A binder for this site on the DUF4258 domain-containing protein faced a mixed chemical problem. Exposed nonpolar side chains lay close to acids and bases, spread over helix, strand and loop. Covering the greasy parts could shield them from water, but any charge buried along the way would need a polar partner.

Target sequence: MRFTKHAEDKLKLLKEHGFNIPENFVEEVVRSPDFITYEKYGRKAAYRRLDDRLALRVIYEEVGNEIVVVTVMVVRRARYEKNSVR

Starting nanobody sequence: QVQLQESGGGLVQPGGSLRLSCAASGFTVNTYTMGWFRQAPGKEREFVAASSYVFGSTNYADSVKGRFTISTDNAKNTVYLQMNSLNSGDTAVYYCAASRSPTARLRSPSEYDYWGQGTQVTVSS

The structures here were models, and every effect on binding should be read as a prediction drawn from them, not a measurement. Residues are numbered sequentially along each chain, without an antibody numbering scheme, and all edits were made in the binder.

At the start, the binder's CDR1 loop met the target's helical residues N24, F25 and E28, while CDR2 lay along target residues F19 to F25. CDR3 reached the target's S32 and D34 and the stretch from R48 to D51. This nanobody was the first working design, the best so far, on which the next edits were made and against which they were judged.

## Design 1: Y53L+T103N

Y53L+T103N was computed to be favorable and became the working design. In CDR2, Y53 had rested against target P22 and made a backbone hydrogen bond to target N20, whereas leucine kept no lasting contact. In CDR3, N103 lay against target D51 as threonine had.

Elsewhere, binder S99 gained a hydrogen bond to target R49, binder T31 reached target E28, and binder F55 moved from target F19 and L50 to I21. Binder N30 lost its hydrogen bond to target N24. Any benefit may have come from this resettling, and neither edit could be credited alone.

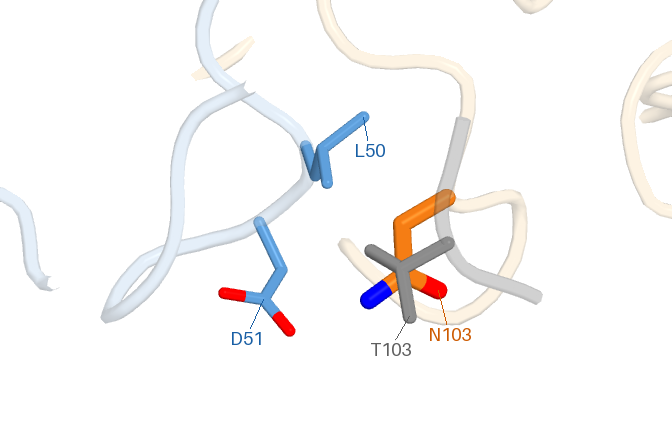
T103N is shown near target L50 and D51, with the old side chain in gray, the new one in orange and target residues in blue. These views use one predicted model apiece and draw its polar contacts as dashes; only those that persist from model to model count as bonds in the text.

## Design 2: T28L+T31F

The calculation strongly favored T28L+T31F, and both CDR1 edits were carried forward. Position 28 had no persistent target contact as either residue. F31 kept threonine's contacts with target N24, F25 and E28 and added a backbone hydrogen bond to target R48. Binder Y32 also settled against target R48, and binder L106 against target D52.

A phenyl ring could plausibly cover target F25 and the neighboring side chains more fully than threonine. That made F31 the likelier contributor, although the pair did not isolate it.

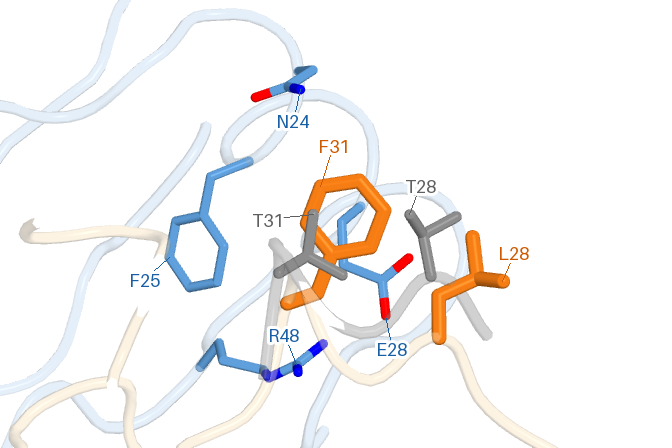
T31F and T28L are shown with target N24, F25, E28 and R48.

## Design 3: S99Q+N103H

S99Q+N103H ranked far lower than the working design. Binder S99 had hydrogen-bonded to target R49, and N103 had touched target D51. The variant could not be placed reliably on the target, so its new contacts were unknown. Both replacements were larger, and crowding in CDR3 was one possible cause.

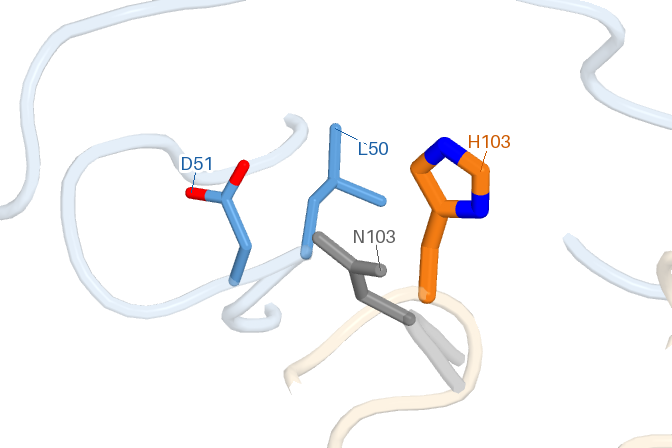
N103H is shown beside target L50 and D51.

## Design 4: Y32D+S101N

Y32D+S101N was heavily disfavored by the calculation, and no dependable binding pose emerged. Binder Y32 had leaned on target R48, while S101 had fitted against target R49 and hydrogen-bonded to the backbone of target L50. Aspartate might seem a good partner for arginine, but it removed a broad ring and brought negative charge near target E28. Asparagine may also have been too large for serine's close approach to the backbone.

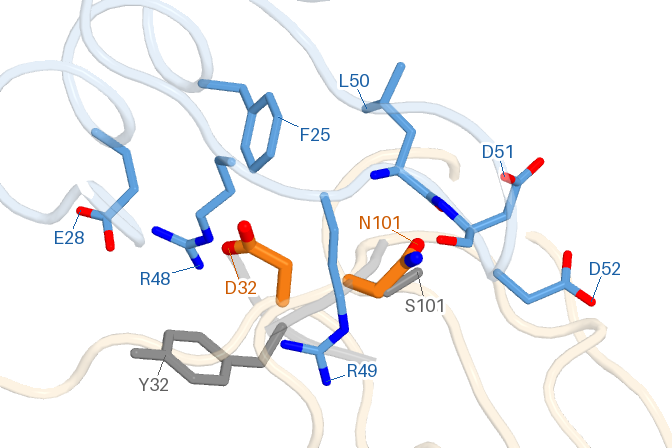
Y32D and S101N, laid onto the earlier design's pose, are shown with target F25, E28 and R48 through D52.

## Design 5: F31W+E111D

F31W+E111D was computed to be unfavorable. Tryptophan preserved the contacts with target N24, F25 and E28 and the backbone hydrogen bond to target R48. In CDR3, D111 likewise kept its backbone hydrogen bond to target R49. The losses were indirect: binder Y32 left target R48, and binder L106 left target D52. A larger ring or a shorter acid may have shifted the loops enough to loosen these neighbors.

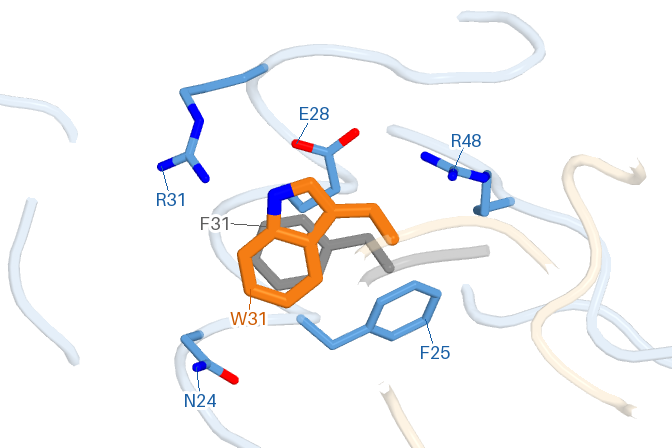
F31W is shown among target N24, F25, E28, R31 and R48.

## Design 6: F31M+F55P

With F31M+F55P, the design ranked much lower and had no trustworthy pose. The edits removed two aromatic contacts, binder F31 on the target helix and binder F55 on target I21. Methionine is nonpolar but lacks a flat, rigid face, and proline constrains the backbone while offering little reach. Either could have undermined the fit.

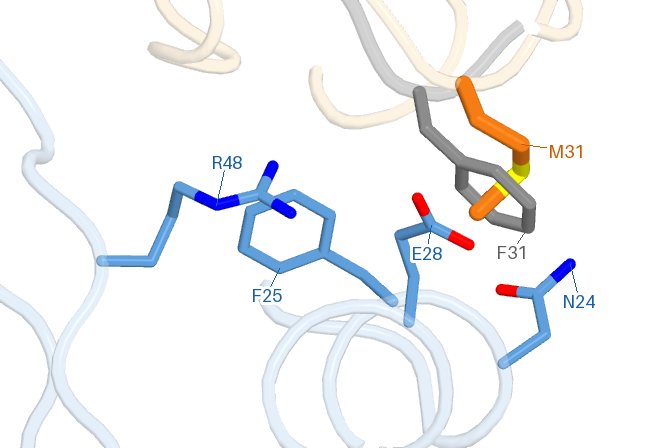
F31M is shown with target N24, F25, E28 and R48.

## Design 7: F31T+N103S

The calculation strongly disfavored F31T+N103S. Back at position 31, threonine touched only target E28, losing N24, F25 and the backbone hydrogen bond to R48. Binder Y32 also came away from target R48. S103 still met target D51, so the visible damage centered on CDR1, consistent with the ring helping to seat that loop.

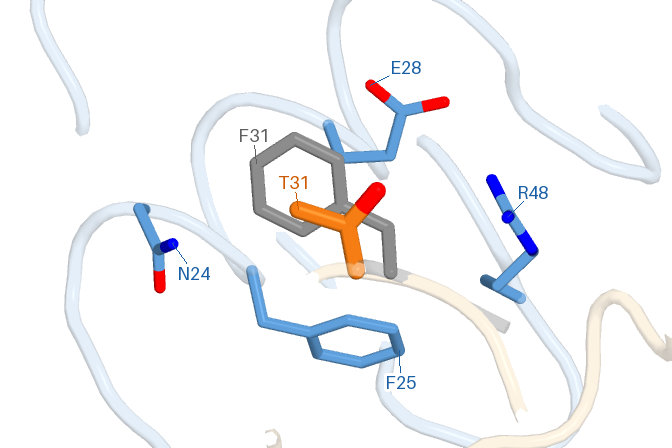
F31T is shown with target N24, F25, E28 and R48.

## Design 8: N103S+E111H

N103S+E111H ranked higher and became the working design. S103 retained the contact with target D51. E111 had made a backbone hydrogen bond to target R49, whereas H111 only grazed target R49 and D52. Binder Y32 lost its firm contact with target R48, and binder S99 its hydrogen bond to target R49.

These contacts did not explain the gain, though removing an acid near target D52 might have eased repulsion. Since N103S was tolerated here, F31T became the more probable cause of the previous setback.

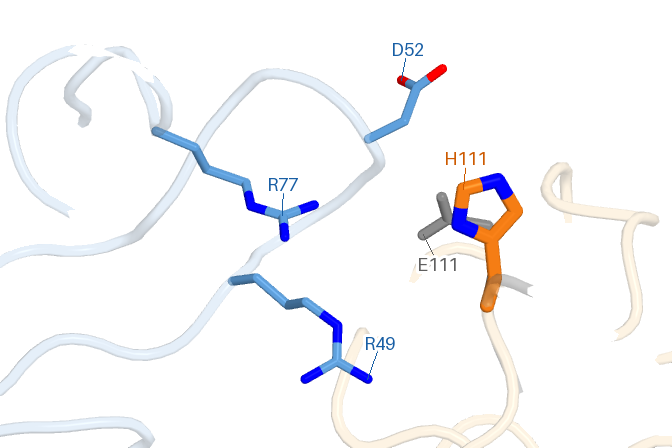
E111H is shown near target R49, D52 and R77.

## Design 9: R100L+D113P

R100L+D113P was computed to be highly unfavorable, leaving the binder's placement uncertain. Binder R100 had formed a salt bridge with target D34 and hydrogen bonds to target S32 and the backbones of S32 and P33. It had also lain along target R48 and bonded to it through backbone, despite the nearby positive charges of R48 and R49. Binder D113 had formed a salt bridge with target R49. Neither leucine nor proline could supply these charge pairings.

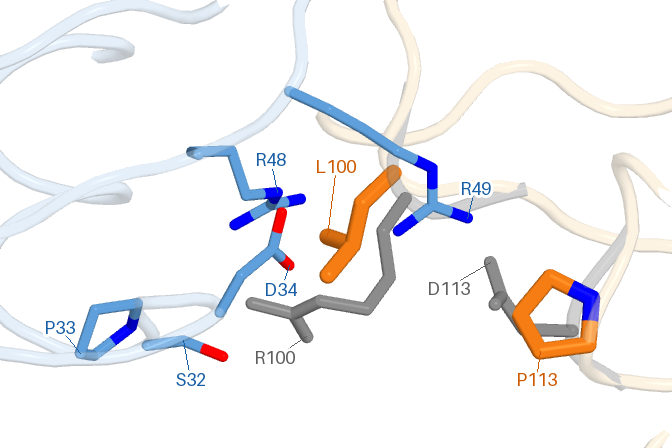
R100L and D113P, laid onto the earlier design's pose, are shown with target S32, P33, D34, R48 and R49.

## Design 10: F31I+H111F

F31I+H111F ranked far lower, and the modeling gave no convincing arrangement of the complex. H111 had only brushed target R49 and D52, while F31 had been well seated on the target helix. Branched isoleucine may have been a poor substitute for a flat ring, although a nonpolar F111 beside charged residues could also have been costly.

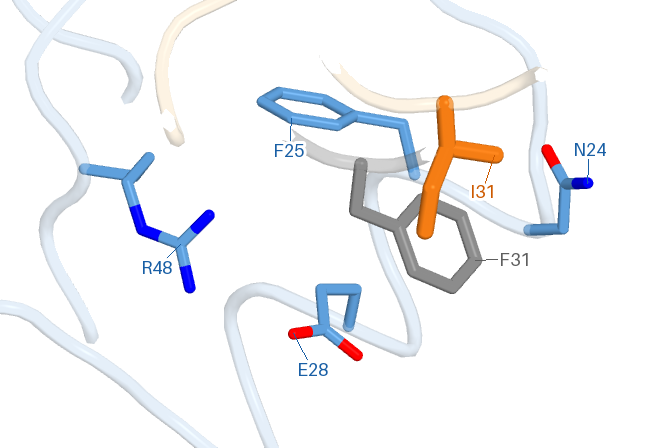
F31I is shown with target N24, F25, E28 and R48.

## Design 11: F55L+S101L

F55L+S101L was disfavored by the calculation. Binder residue 55 shifted from target I21 to F19. L101 touched target R49, L50 and D51 but lacked serine's hydrogen bond to the L50 backbone. Binder H111 gained closer contact and a hydrogen bond with target D52, while binder R100 lost its bonds to target S32's side chain and P33's backbone. The broader nonpolar contact apparently did not repay the disturbed polar network.

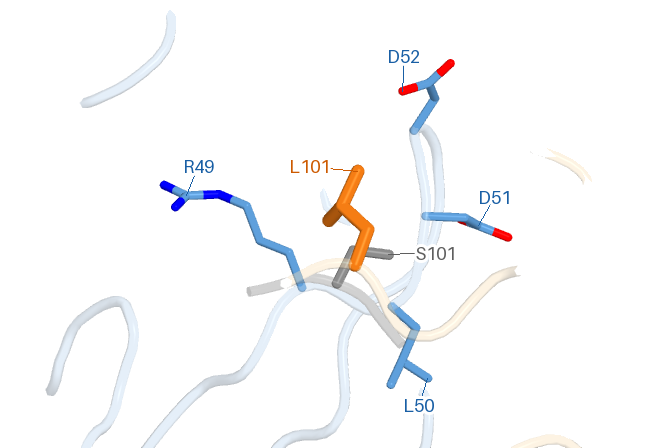
S101L is shown against target R49, L50, D51 and D52.

## Design 12: Y32F+R100F

The calculation judged Y32F+R100F very unfavorable and found no reliable pose. Binder Y32 had only glancing contact with target E28, S32 and R48, so losing its hydroxyl seemed the smaller change. Phenylalanine at 100 could in principle stack on target R48, but it could neither pair with target D34 nor donate arginine's side-chain hydrogen bonds.

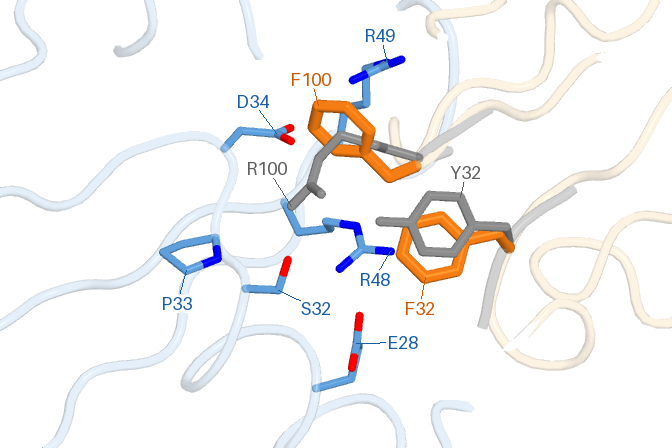
R100F and Y32F, laid onto the earlier design's pose, are shown with target E28, S32, P33, D34, R48 and R49.

## Design 13: S103I+R105V

S103I+R105V ranked much lower. Isoleucine at 103 met target L50 instead of D51, and position 105 had no stable target contact before or after. Binder R100 gained contact with target R49, but binder S101 lost both R49 and its hydrogen bond to target L50, and binder L106 left target D51. Two beta-branched, nonpolar residues may have reshaped CDR3 at their neighbors' expense.

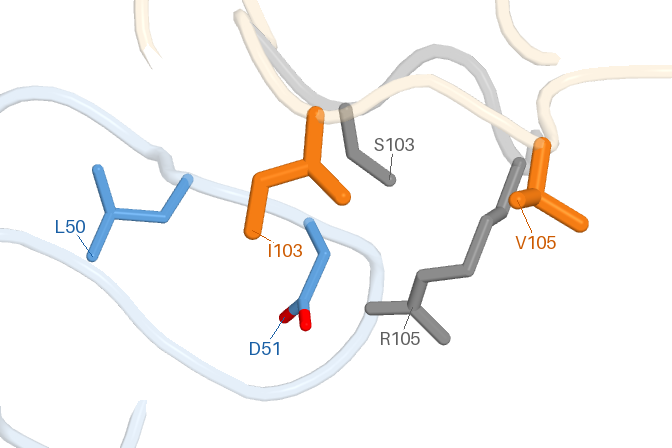
S103I and R105V are shown near target L50 and D51.

## Design 14: F31R+R100S

F31R+R100S was strongly disfavored, with no credible placement on the target. Arginine at 31 might have paired with target E28, but it also put charge where a ring had covered target F25. Serine at 100 was uncharged and much shorter than the arginine that had reached target D34. With both sites changed, the cost could not be divided between them.

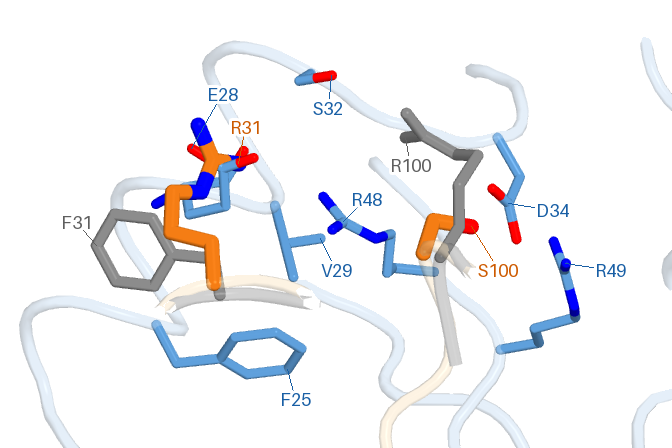
F31R and R100S, laid onto the earlier design's pose, are shown with target F25, E28, V29, S32, D34, R48 and R49.

## Design 15: F31W+R100K

The calculation placed F31W+R100K far below the working design, without a dependable pose. Tryptophan had preserved the helix contacts in design 5, on a somewhat different background, so suspicion fell mainly on lysine. It kept the positive charge but lacked arginine's flat guanidinium group, which can donate hydrogen bonds in several directions. Charge alone was probably insufficient for target S32, P33 and D34.

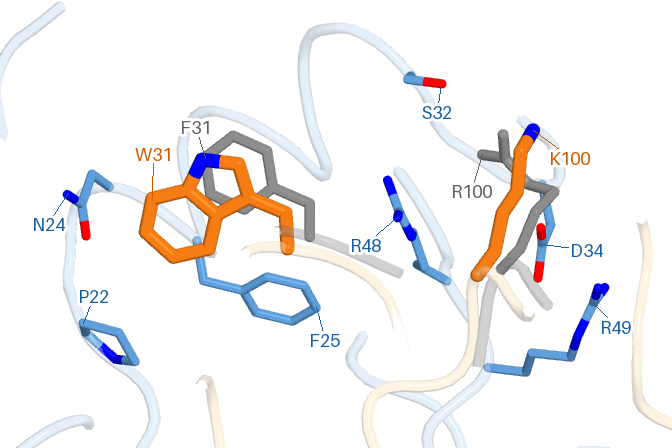
R100K and F31W are shown with target P22, N24, F25, S32, D34, R48 and R49.

## Design 16: H111E+D113F

H111E+D113F was computed to be very unfavorable. E111 exchanged histidine's faint contacts with target R49 and D52 for a salt bridge to target R77. F113 rested on target R86, giving up the salt bridge to R49. Glutamate at 111 had been present in earlier working designs, which suggested that losing D113 mattered more, though neither edit was tested alone.

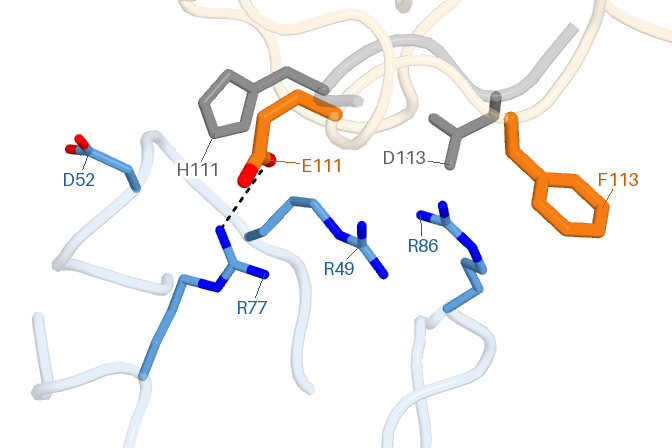
H111E and D113F are shown with target R49, D52, R77 and R86.

## Design 17: V54I+R105N

V54I+R105N ranked lower. In CDR2, isoleucine kept valine's contact with target F25 and added P22. Position 105 again had no regular partner on the target. Binder R100 gained contact with target R49, but binder L106 lost both target D51 and D52. L106 had also slipped when R105 was replaced in design 13, hinting that this arginine supported the loop indirectly.

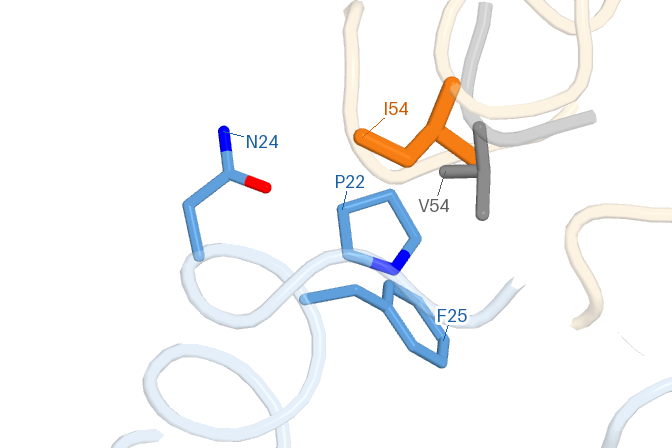
V54I is shown beside target P22, N24 and F25.

## What the predictions favored

Design 8 was the best overall and ranked far higher than the start, with a confidently modeled interface. It carried T28L+T31F+Y53L+T103S+E111H.

Final sequence: QVQLQESGGGLVQPGGSLRLSCAASGFLVNFYTMGWFRQAPGKEREFVAASSLVFGSTNYADSVKGRFTISTDNAKNTVYLQMNSLNSGDTAVYYCAASRSPSARLRSPSHYDYWGQGTQVTVSS

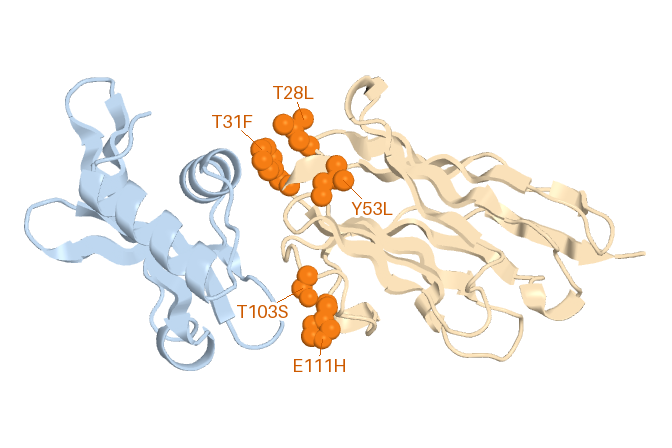
The whole final complex is shown with the target in pale blue, the binder in pale orange and side chains that differ from the start as orange spheres.

Because edits came in pairs, preferences at single positions remained inferences. On the nonpolar side of the site, the predictions favored phenylalanine at binder position 31, lying across target N24, F25 and E28. Binder V54 and P102 helped cover target F25, with P102 also on target L50 and binder F55 on target I21.

On the charged side, they favored arginine at binder position 100 for target S32, P33 and D34, and aspartate at 113 for target R49. Small polar residues suited 101 and 103, beside the target's L50 backbone and D51. Binder L106 covered target D51 and D52, and the best design had histidine rather than an acid at 111.

The predictions argued against giving up the ring at 31, replacing R100 even with lysine, removing D113, or putting bulky side chains at 101 and 103. Added nonpolar contact was not favored when the surrounding hydrogen bonds or loop contacts were lost with it.